Side-chain swaps in an antibody Fv modelled against a YolD-like protein

The target is a YolD-like protein, or possibly one domain of it. The site combines a helical surface, bearing acidic and nonpolar side chains, with neighboring strands and an arginine-containing loop.

Target sequence: MAKAKVAKRPTRDEFELEELGNQLVDAKNEDSEILLTVWGRSEQVRGVIVNMDSRTRLVHVQDAEVLNKVPFMDIMRVDYPRD

Starting Fv, 239 residues: VH: QVQLVQSGAEVKKPGSSVKVSCKASGGSLLIYMVGWVRQAPGQGLEWVGSVTLLFDSTNYARKFQGRVTITADKSSNIAYMELTSLRFEDTAVYYCARGFALGEARDDSLGIYTFSVWGQGTTVTVSS VL: QSALTQPPSASGSPGQSVTISCTGTYNDIEDYEPLSWYQQHAGKVPKLMIFEASPRPSGVPDRFSGSKSGNTASLTVSGLQAEDEADYYCSSSDVEKLIIVFGGGTKLTVL

Backbone model:
């Protein structure tokens, strides 16, 4: 069986990416807890942004002692937990 | 369509400083790298340095380390380059340029660390 | 110090093909990727023609093509036209070291 082609990440326009960038900067500056929908992952990433690393292009999200590193381009949506 | 508009020409004396601005309109600087590239009369292109706003990351060519400061202001959508201790050989046209810095290799139309949009250039003349 | 070496000049007749080389002096392939090409007409701002060694931005004619083999990248201009007369620069980026380097430039003359 030939390997299935990996689904391509949706192309987003400049406005959508700018809004995403603004949301991440605002969340980091306010130390807000966030919930990230991440391309290729079934579970959302929850926590506080503690770093944005330019060399790796990864956003570092801390949830208690768990540190998640998420590529900026894989972040599809930023939500704020309500519970 | 995004445009980069730079501040006007400057005439400076040796030992002084210059600060050139680069304002983006029709698009944001936040998710991009803004680079500064200069061209002395009759010479080629020379990278001075770059800034990526989202990551608060700056990088400078070794030749300019210690004399250049590159900054950007998200709210005003303006990037700046300041060059200090000016010398006669700093006489050049200084371009700002915008390129994508946040992706990995993909089949989209954007290349990382590649300058797709250029400002009109700012002539800096250093003379006594 | 990274350096990219280009021939200082190249020439061709209308309708011909011309290839401009760009060679790294100490880089392996990983040290100077991504690689891009810029065109600059006299008195004008540079324009991106090729990025990541071969793809073209929208609006760049397909007679401009890029390739890379070993430490050498090439820009080929086929079906040469008078308006192709310009300076051409290669540029390489080392994404780990976060540095960008330009080649010395090649003046393309259309005979």
């Amino acid at each position: 069986m030939a390997k299935a082609k990996v689904a391509k990440r949706p192309t987003r326009d400049e406005f959508e990416l700018e809004e995403l960038g603004n949301q991440l900067v605002d969340a980091k500056n306010e130390d807000s807890e966030i919930l990230l929908t991440v391309w290729g992952r079934s579970e959302q990433v929850r926590g506080v942004i503690v770093n944005m690393d330019s060399r790796t292009r990864l956003v570092h999200v801390q949830d208690a002692e768990v540190l998640n590193k998420v590529p900026f381009m894989d972040i599809m949506r930023v939500d704020y937990p309500r519970d | 369509q995004v445009q980069l508009v730079q501040s006007g020409a400057e005439v400076k004396k040796p030992g002084s400083s210059v600060k050139v601005s680069c304002k983006a309109s029709g698009g944001s600087l936040l998710i991009y790298m803004v680079g500064w590239v200069r061209q002395a009369p009759g010479q080629g292109l020379e990278w001075v340095g770059s800034v990526t706003l989202l990551f608060d990351s700056t990088n400078y060519a070794r030749k300019f380390q210690g004399r250049v400061t590159i900054t950007a202001d998200k709210s005003s959508n303006i990037a700046y380059m300041e060059l200090t201790s000016l010398r006669f050989e700093d006489t050049a046209v200084y371009y700002c340029a915008r390129g994508f810095a946040l992706g990995e290799a993909r089949d989209d139309s954007l290349g990382i660390y590649t300058f797709s949009v250029w400002g009109q250039g700012t002539t800096v003349t250093v003379s006594s | 110090q990274s350096a990219l070496t280009q021939p200082p000049s190249a020439s061709g007749s209308p309708g011909q093909s011309v290839t401009i080389s760009c060679t790294g002096t100490y880089n392996d392939i990983e040290d100077y990727e991504p690689l891009s090409w810029y065109q600059q007409h006299a008195g004008k701002v540079p324009k991106l023609m090729i990025f990541e060694a071969s793809p073209r931005p929208s609006g760049v004619p397909d007679r401009f093509s890029g390739s890379k083999s070993g430490n050498t990248a090439s820009l080929t201009v086929s079906g040469l036209q008078a308006e192709d007369e310009a300076d051409y620069y290669c540029s390489s980026s080392d994404v780990e070291k976060l540095i960008i380097v330009f080649g010395g430039g090649t003046k393309l003359t259309v005979l």

Every statement about binding rests on a computed assessment of a modelled interface, so neither structures nor outcomes are measured. Numbering runs sequentially along each chain; binder residues are marked VH or VL, and unmarked residues are the target's.

In the starting design, the first running best, VH Ser28, Leu30, Ile31 and Tyr32 of CDR-H1 lie along the target helix from Glu14 to Asn22. In CDR-H2, VH Leu54 meets Gly21 and Phe72, while VH Phe55 covers the region around Ser54. CDR-H3 and CDR-L3 add further contacts.

The first design changes VH leucine 54 to aspartate and is predicted to weaken binding greatly. The leucine rests against Gly21 and Phe72, whereas the variant cannot be placed reliably on the target. Burying a charge on this nonpolar patch is probably costly.

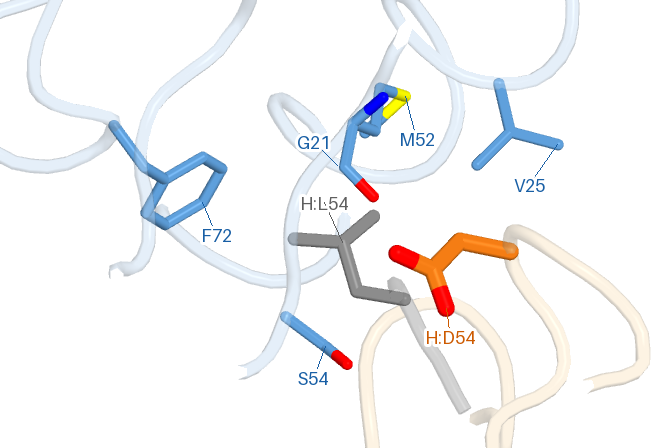
VH leucine 54 to aspartate, with the old side chain gray, the new one orange and target residues including Gly21, Met52 and Phe72 blue. Throughout, dashed lines are the polar contacts of just the one model drawn; the text counts only contacts that most of the models share.

Swapping VH glycine 103 to proline leaves predicted binding about the same and is not kept. A backbone hydrogen bond to Arg57 gives way to packing against that residue. VH Leu102 takes over Met73 from VH Phe100, and VH Lys74 gains a salt bridge with Asp26, so gains and losses may cancel.

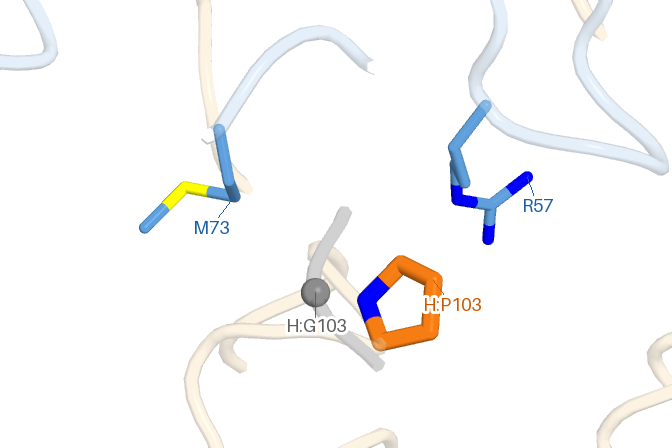
VH glycine 103 to proline, beside Arg57 and Met73.

Three swaps together, VH glycine 27 to glutamate, isoleucine 31 to leucine and phenylalanine 55 to glycine, are predicted to impair binding severely. Beforehand, VH Gly27 has no stable contact, VH Ile31 touches Leu17, and VH Phe55 covers Met52, Asp53, Ser54 and Arg57. Afterward no dependable complex emerges. Removing the ring is a plausible cause, though it is not isolated.

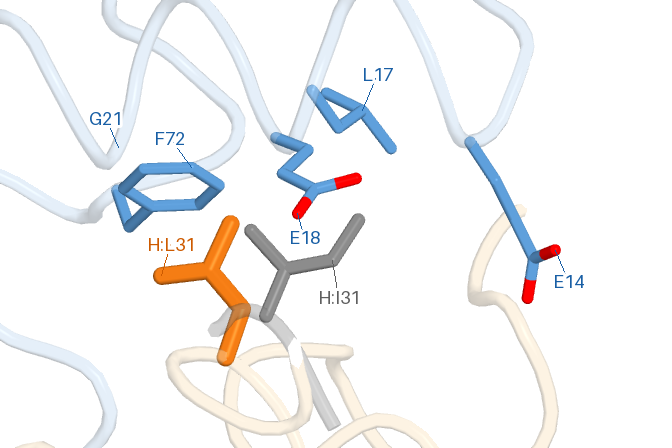
VH isoleucine 31 to leucine, near Glu14, Leu17 and Glu18.

A large loss of binding is predicted for VH isoleucine 31 to arginine, glutamate 104 to tryptophan and isoleucine 112 to leucine. Originally VH Ile31 meets Leu17, VH Ile112 grazes Arg57 and VH Glu104 has no consistent partner. The variant's placement is uncertain. Arginine may suit Leu17 poorly, but any of the swaps could contribute.

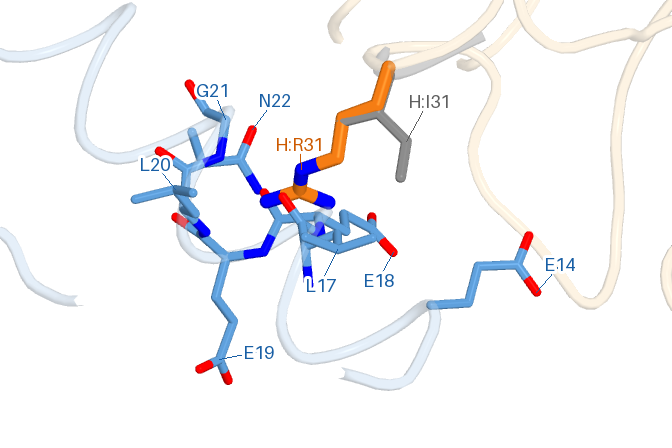
VH isoleucine 31 to arginine, overlaid on the earlier pose near Glu14, Leu17 and Glu18.

Changing VH serine 109 to proline is predicted to strengthen binding, and this design becomes the running best. Neither residue holds a contact with the target. Elsewhere, Glu14 gains a backbone hydrogen bond with VH Ser28 and packing from VH Ile31, and VH Asp107 reaches Met73. Proline restricts the backbone and may act indirectly by shaping CDR-H3.

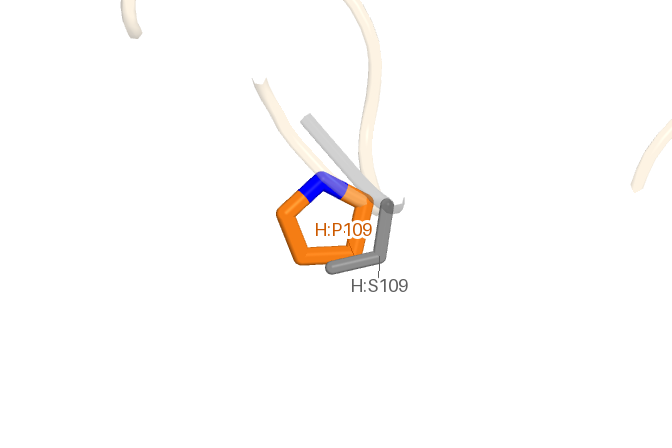
VH serine 109 to proline, with no target residue near enough to draw.

With VH glycine 103 to glutamine, binding is predicted to weaken sharply. The backbone hydrogen bond to Arg57 disappears, and the glutamine only brushes Met73. The Fv shifts, losing contacts from VH Ser28 and Ile31 to Glu14 and from VH Phe100 to Met73. The long side chain may not fit the original arrangement.

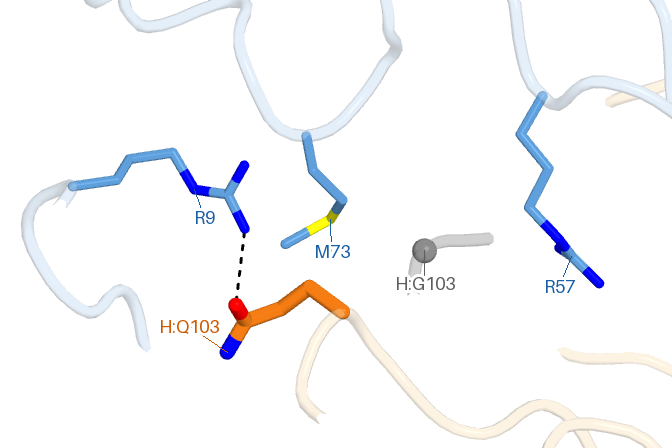
VH glycine 103 to glutamine, with Arg9, Arg57 and Met73.

The next design combines VH isoleucine 31 to phenylalanine, phenylalanine 55 to leucine and aspartate 107 to tryptophan, and is predicted to impair binding. The Fv docks differently, and VH positions 31 and 55 lose their hold. VH position 107 trades a salt bridge with Arg9 and contact with Met73 for packing against Val25, Met52, Val59 and Phe72 and a hydrogen bond to Ser54. These new contacts apparently fail to compensate.

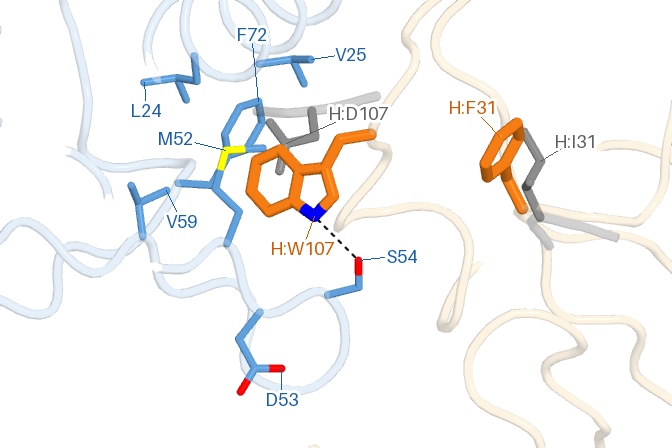
VH aspartate 107 to tryptophan and isoleucine 31 to phenylalanine, with the old binder overlaid on the new pose and Val25, Met52 and Phe72 drawn.

Changing VH serine 28 to leucine, isoleucine 31 to threonine and glycine 103 to glutamate is predicted to weaken binding. VH Leu28 lies against Glu14, Phe15 and Glu18 without serine's hydrogen bonds, and VH Thr31 only skims the helix. VH Glu103 leaves Arg57 for Thr11, Met73 and the Arg12 backbone, while VH Asp107 loses its salt bridge. Lost polar contacts and looser packing at VH position 31 may both matter.

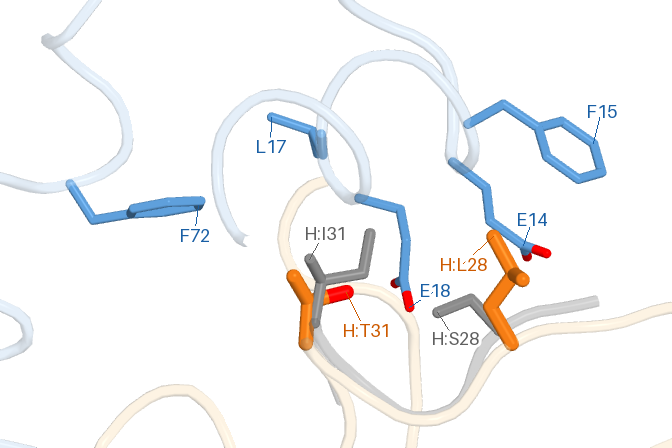
VH serine 28 to leucine and isoleucine 31 to threonine, beside Glu14, Phe15, Leu17 and Glu18.

On its own, VH phenylalanine 55 to leucine is predicted to impair binding. Leucine retains Met52 and Ser54 but no longer reaches Asp53 or Arg57. This surface seems to need the breadth of a ring as well as nonpolar character.

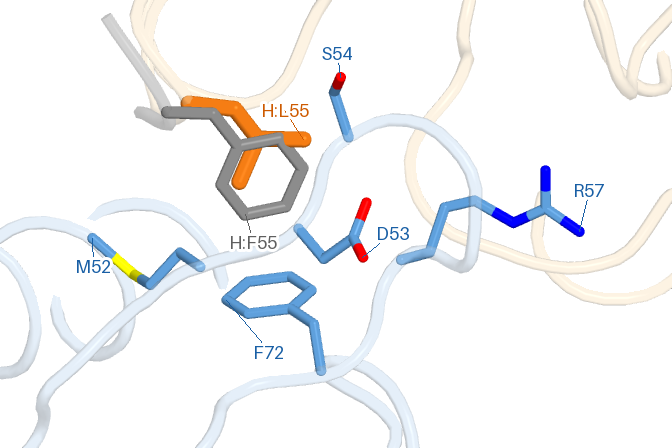
VH phenylalanine 55 to leucine, with Met52, Asp53, Ser54 and Arg57.

Predicted binding weakens greatly with VH leucine 30 to phenylalanine, phenylalanine 55 to proline and arginine 98 to phenylalanine. The design alters the contact with Gly21 and Asn22, removes the ring over Met52 and eliminates a salt bridge to Glu14. No trustworthy arrangement results, and the effects cannot be separated.

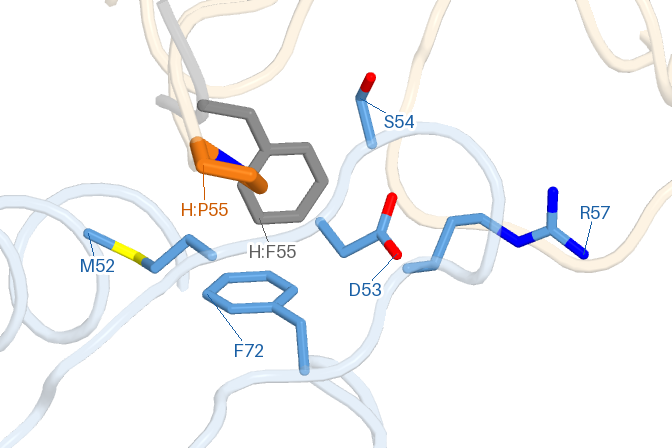
VH phenylalanine 55 to proline, overlaid on the earlier pose near Met52, Ser54 and Arg57.

Swapping VH glycine 103 to asparagine makes little difference to predicted binding, and glycine stays. Asparagine gives up the bond to Arg57 and finds no lasting partner. Glu14 loses its bonds with VH Ser28 and Arg98, perhaps offset by a new hydrogen bond from VH Lys74 to Asn22.

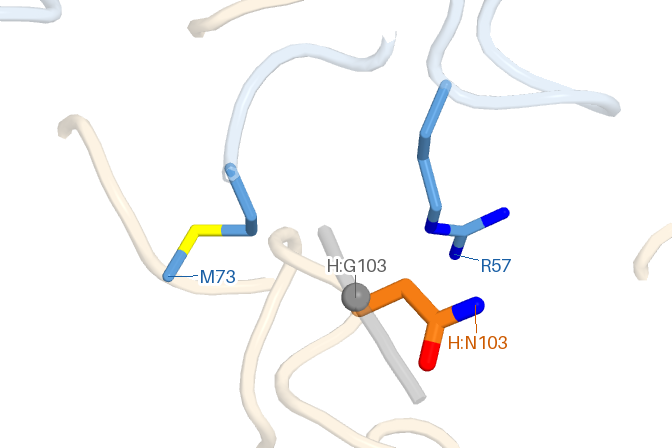
VH glycine 103 to asparagine, beside Arg57 and Met73.

On its own, VH leucine 30 to phenylalanine is predicted to improve binding, and it joins VH Pro109 in the running best. The ring keeps Gly21 and Asn22 and extends to Val25. Because glycine has no side chain, Gly21 plausibly leaves room for a flat ring against the helix. VH Leu54 also gains Met52 and VH Lys74 bonds to Asn22, although some contacts lapse, including that of VH Gly103 with Arg57.

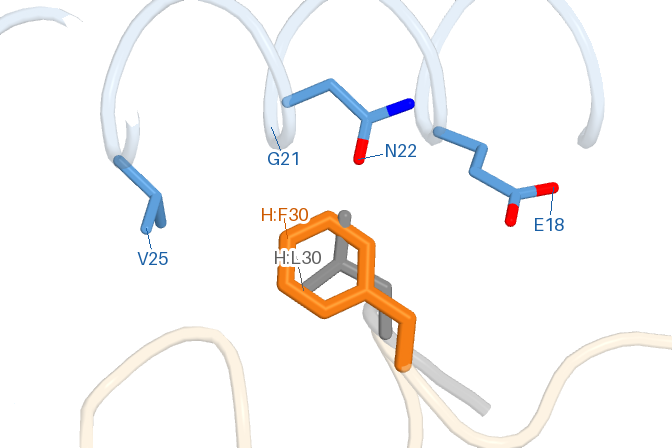
VH leucine 30 to phenylalanine, with Glu18, Gly21, Asn22 and Val25.

Changing VH leucine 54 to phenylalanine is predicted to weaken binding. The ring adds Leu24 and Val25 to the existing contacts with Gly21, Met52 and Phe72. However, VH Tyr32 loses its hydrogen bond to Glu14 and VH Leu102 leaves Leu17. Extra bulk may disturb the wider fit, though the mixed gains and losses do not settle this.

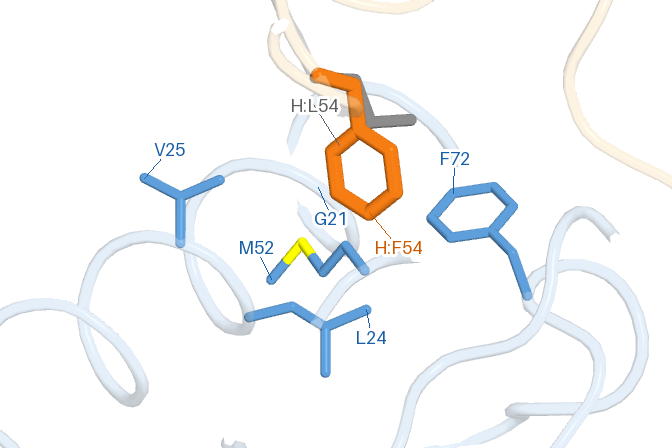
VH leucine 54 to phenylalanine, among Gly21, Leu24, Val25, Met52 and Phe72.

A design carrying VH leucine 54 to tyrosine, phenylalanine 55 to tyrosine and alanine 101 to arginine is predicted to impair binding severely. Both original CDR-H2 residues touch Met52, while VH Ala101 has no regular partner. The variant cannot be positioned with confidence. Added bulk and hydroxyl groups may suit the nonpolar patch poorly, but the arginine could also be responsible.

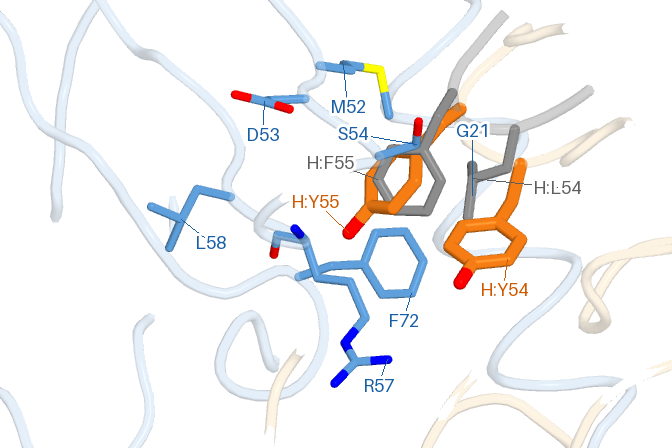
VH leucine 54 and phenylalanine 55 each changed to tyrosine, near Gly21, Met52, Arg57 and Phe72.

In CDR-L3, VL leucine 98 to phenylalanine is predicted to weaken binding. Leucine touches Ser54 in the running best, and the ring reaches Arg55 too. Hydrogen bonds from VH Tyr32 to Glu14 and VH Asp107 to Arg9 are lost, which may outweigh the added packing.

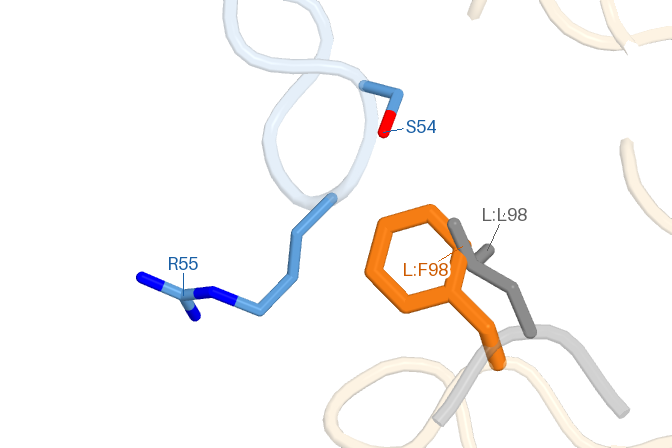
VL leucine 98 to phenylalanine, beside Ser54 and Arg55.

Swapping VH phenylalanine 30 to isoleucine is predicted to impair binding greatly. Isoleucine touches Glu18 in place of Gly21, Asn22 and Val25, the Fv shifts, and VH Lys74 loses Asn22. Since leucine does reach Gly21 and Asn22, isoleucine's branching near the backbone may matter alongside the missing ring.

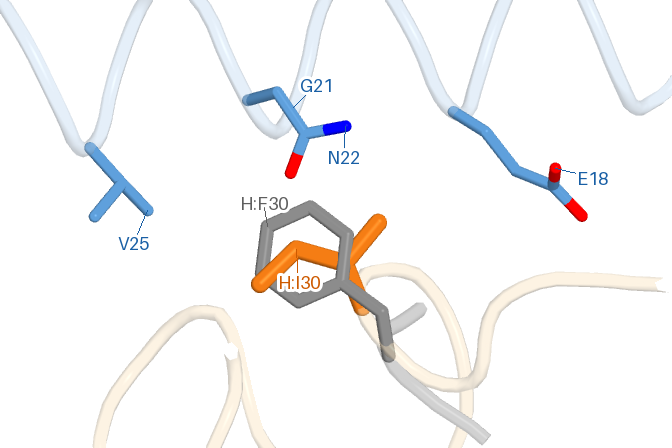
VH phenylalanine 30 to isoleucine, with Glu18, Gly21, Asn22 and Val25.

Together, VH isoleucine 112 to tyrosine, VL proline 55 to lysine and VL leucine 98 to glutamate are predicted to strengthen binding, and all enter the running best. VH Tyr112 rests against Arg57, where isoleucine has no persistent contact, while VH Asp108 and Leu110 release that arginine. VL Glu98 keeps the packing with Ser54, adds a hydrogen bond to it and touches Arg55. VL position 55 makes no stable contact either way. A ring and an acid plausibly suit this basic region, but no single swap can be credited.

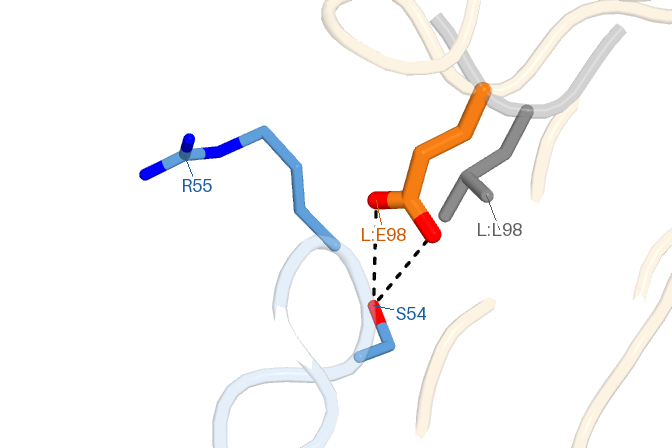
VL leucine 98 to glutamate, beside Ser54 and Arg55.

Predicted binding is essentially unchanged by VH serine 28 to arginine, so serine remains. Arginine preserves the backbone hydrogen bond to Glu14, lies against Glu14 and Glu18, and replaces the hydrogen bond to Glu18 with a salt bridge. The cost of ordering and desolvating a long charged side chain may cancel the gain.

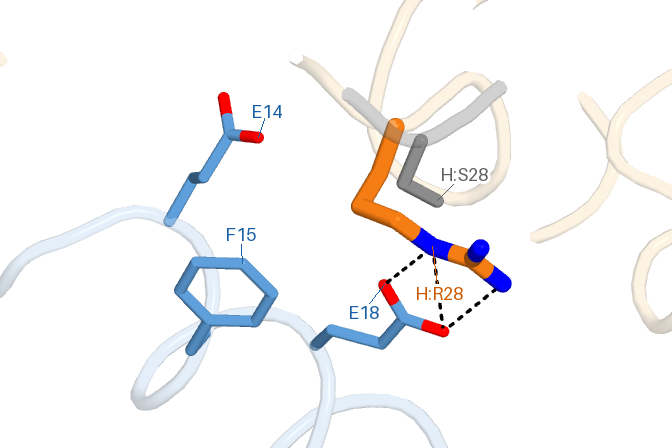
VH serine 28 to arginine, near Glu14, Phe15 and Glu18.

The best design overall carries VH Phe30, Pro109 and Tyr112 with VL Lys55 and Glu98. It is predicted to bind far better than the start, and its modelled interface is moderately confident.

Final Fv: VH: QVQLVQSGAEVKKPGSSVKVSCKASGGSLFIYMVGWVRQAPGQGLEWVGSVTLLFDSTNYARKFQGRVTITADKSSNIAYMELTSLRFEDTAVYYCARGFALGEARDDPLGYYTFSVWGQGTTVTVSS VL: QSALTQPPSASGSPGQSVTISCTGTYNDIEDYEPLSWYQQHAGKVPKLMIFEASKRPSGVPDRFSGSKSGNTASLTVSGLQAEDEADYYCSSSDVEKEIIVFGGGTKLTVL

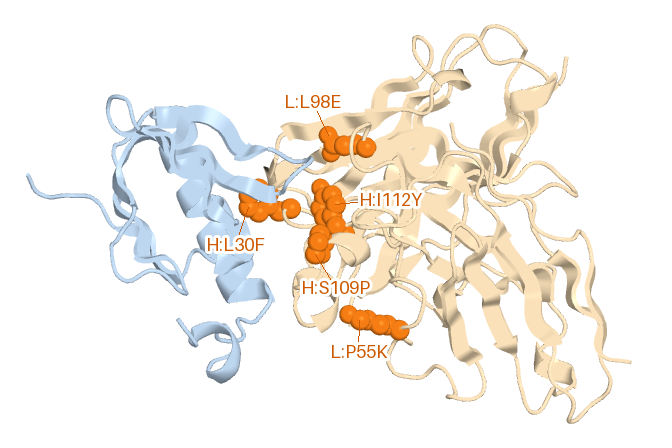
The final complex, with the target pale blue, the binder pale orange and side chains that differ from the start as orange spheres.

Along the target helix, the predictions favor phenylalanine at VH position 30 over Gly21 and Asn22; in the final model it also touches Glu18, though no longer Val25. VH Ile31 and Tyr32 lie alongside, and either serine or arginine at VH position 28 can bond to the glutamates. The patch around Met52 and Phe72 is best served by leucine at VH position 54 and phenylalanine at VH position 55. Near Ser54, Arg55 and Arg57, the favored combination includes aromatic VH Tyr112 and acidic VL Glu98, with VL Glu96 forming a salt bridge to Arg55. Proline at VH position 109 appears to help indirectly.

The predictions argue against isoleucine at VH position 30, an acid or a ring at VH position 54, a smaller residue at VH position 55, glutamine at VH position 103 and phenylalanine at VL position 98. A larger side chain that touches more of this target does not necessarily improve predicted binding, so each swap needs judging across the whole interface.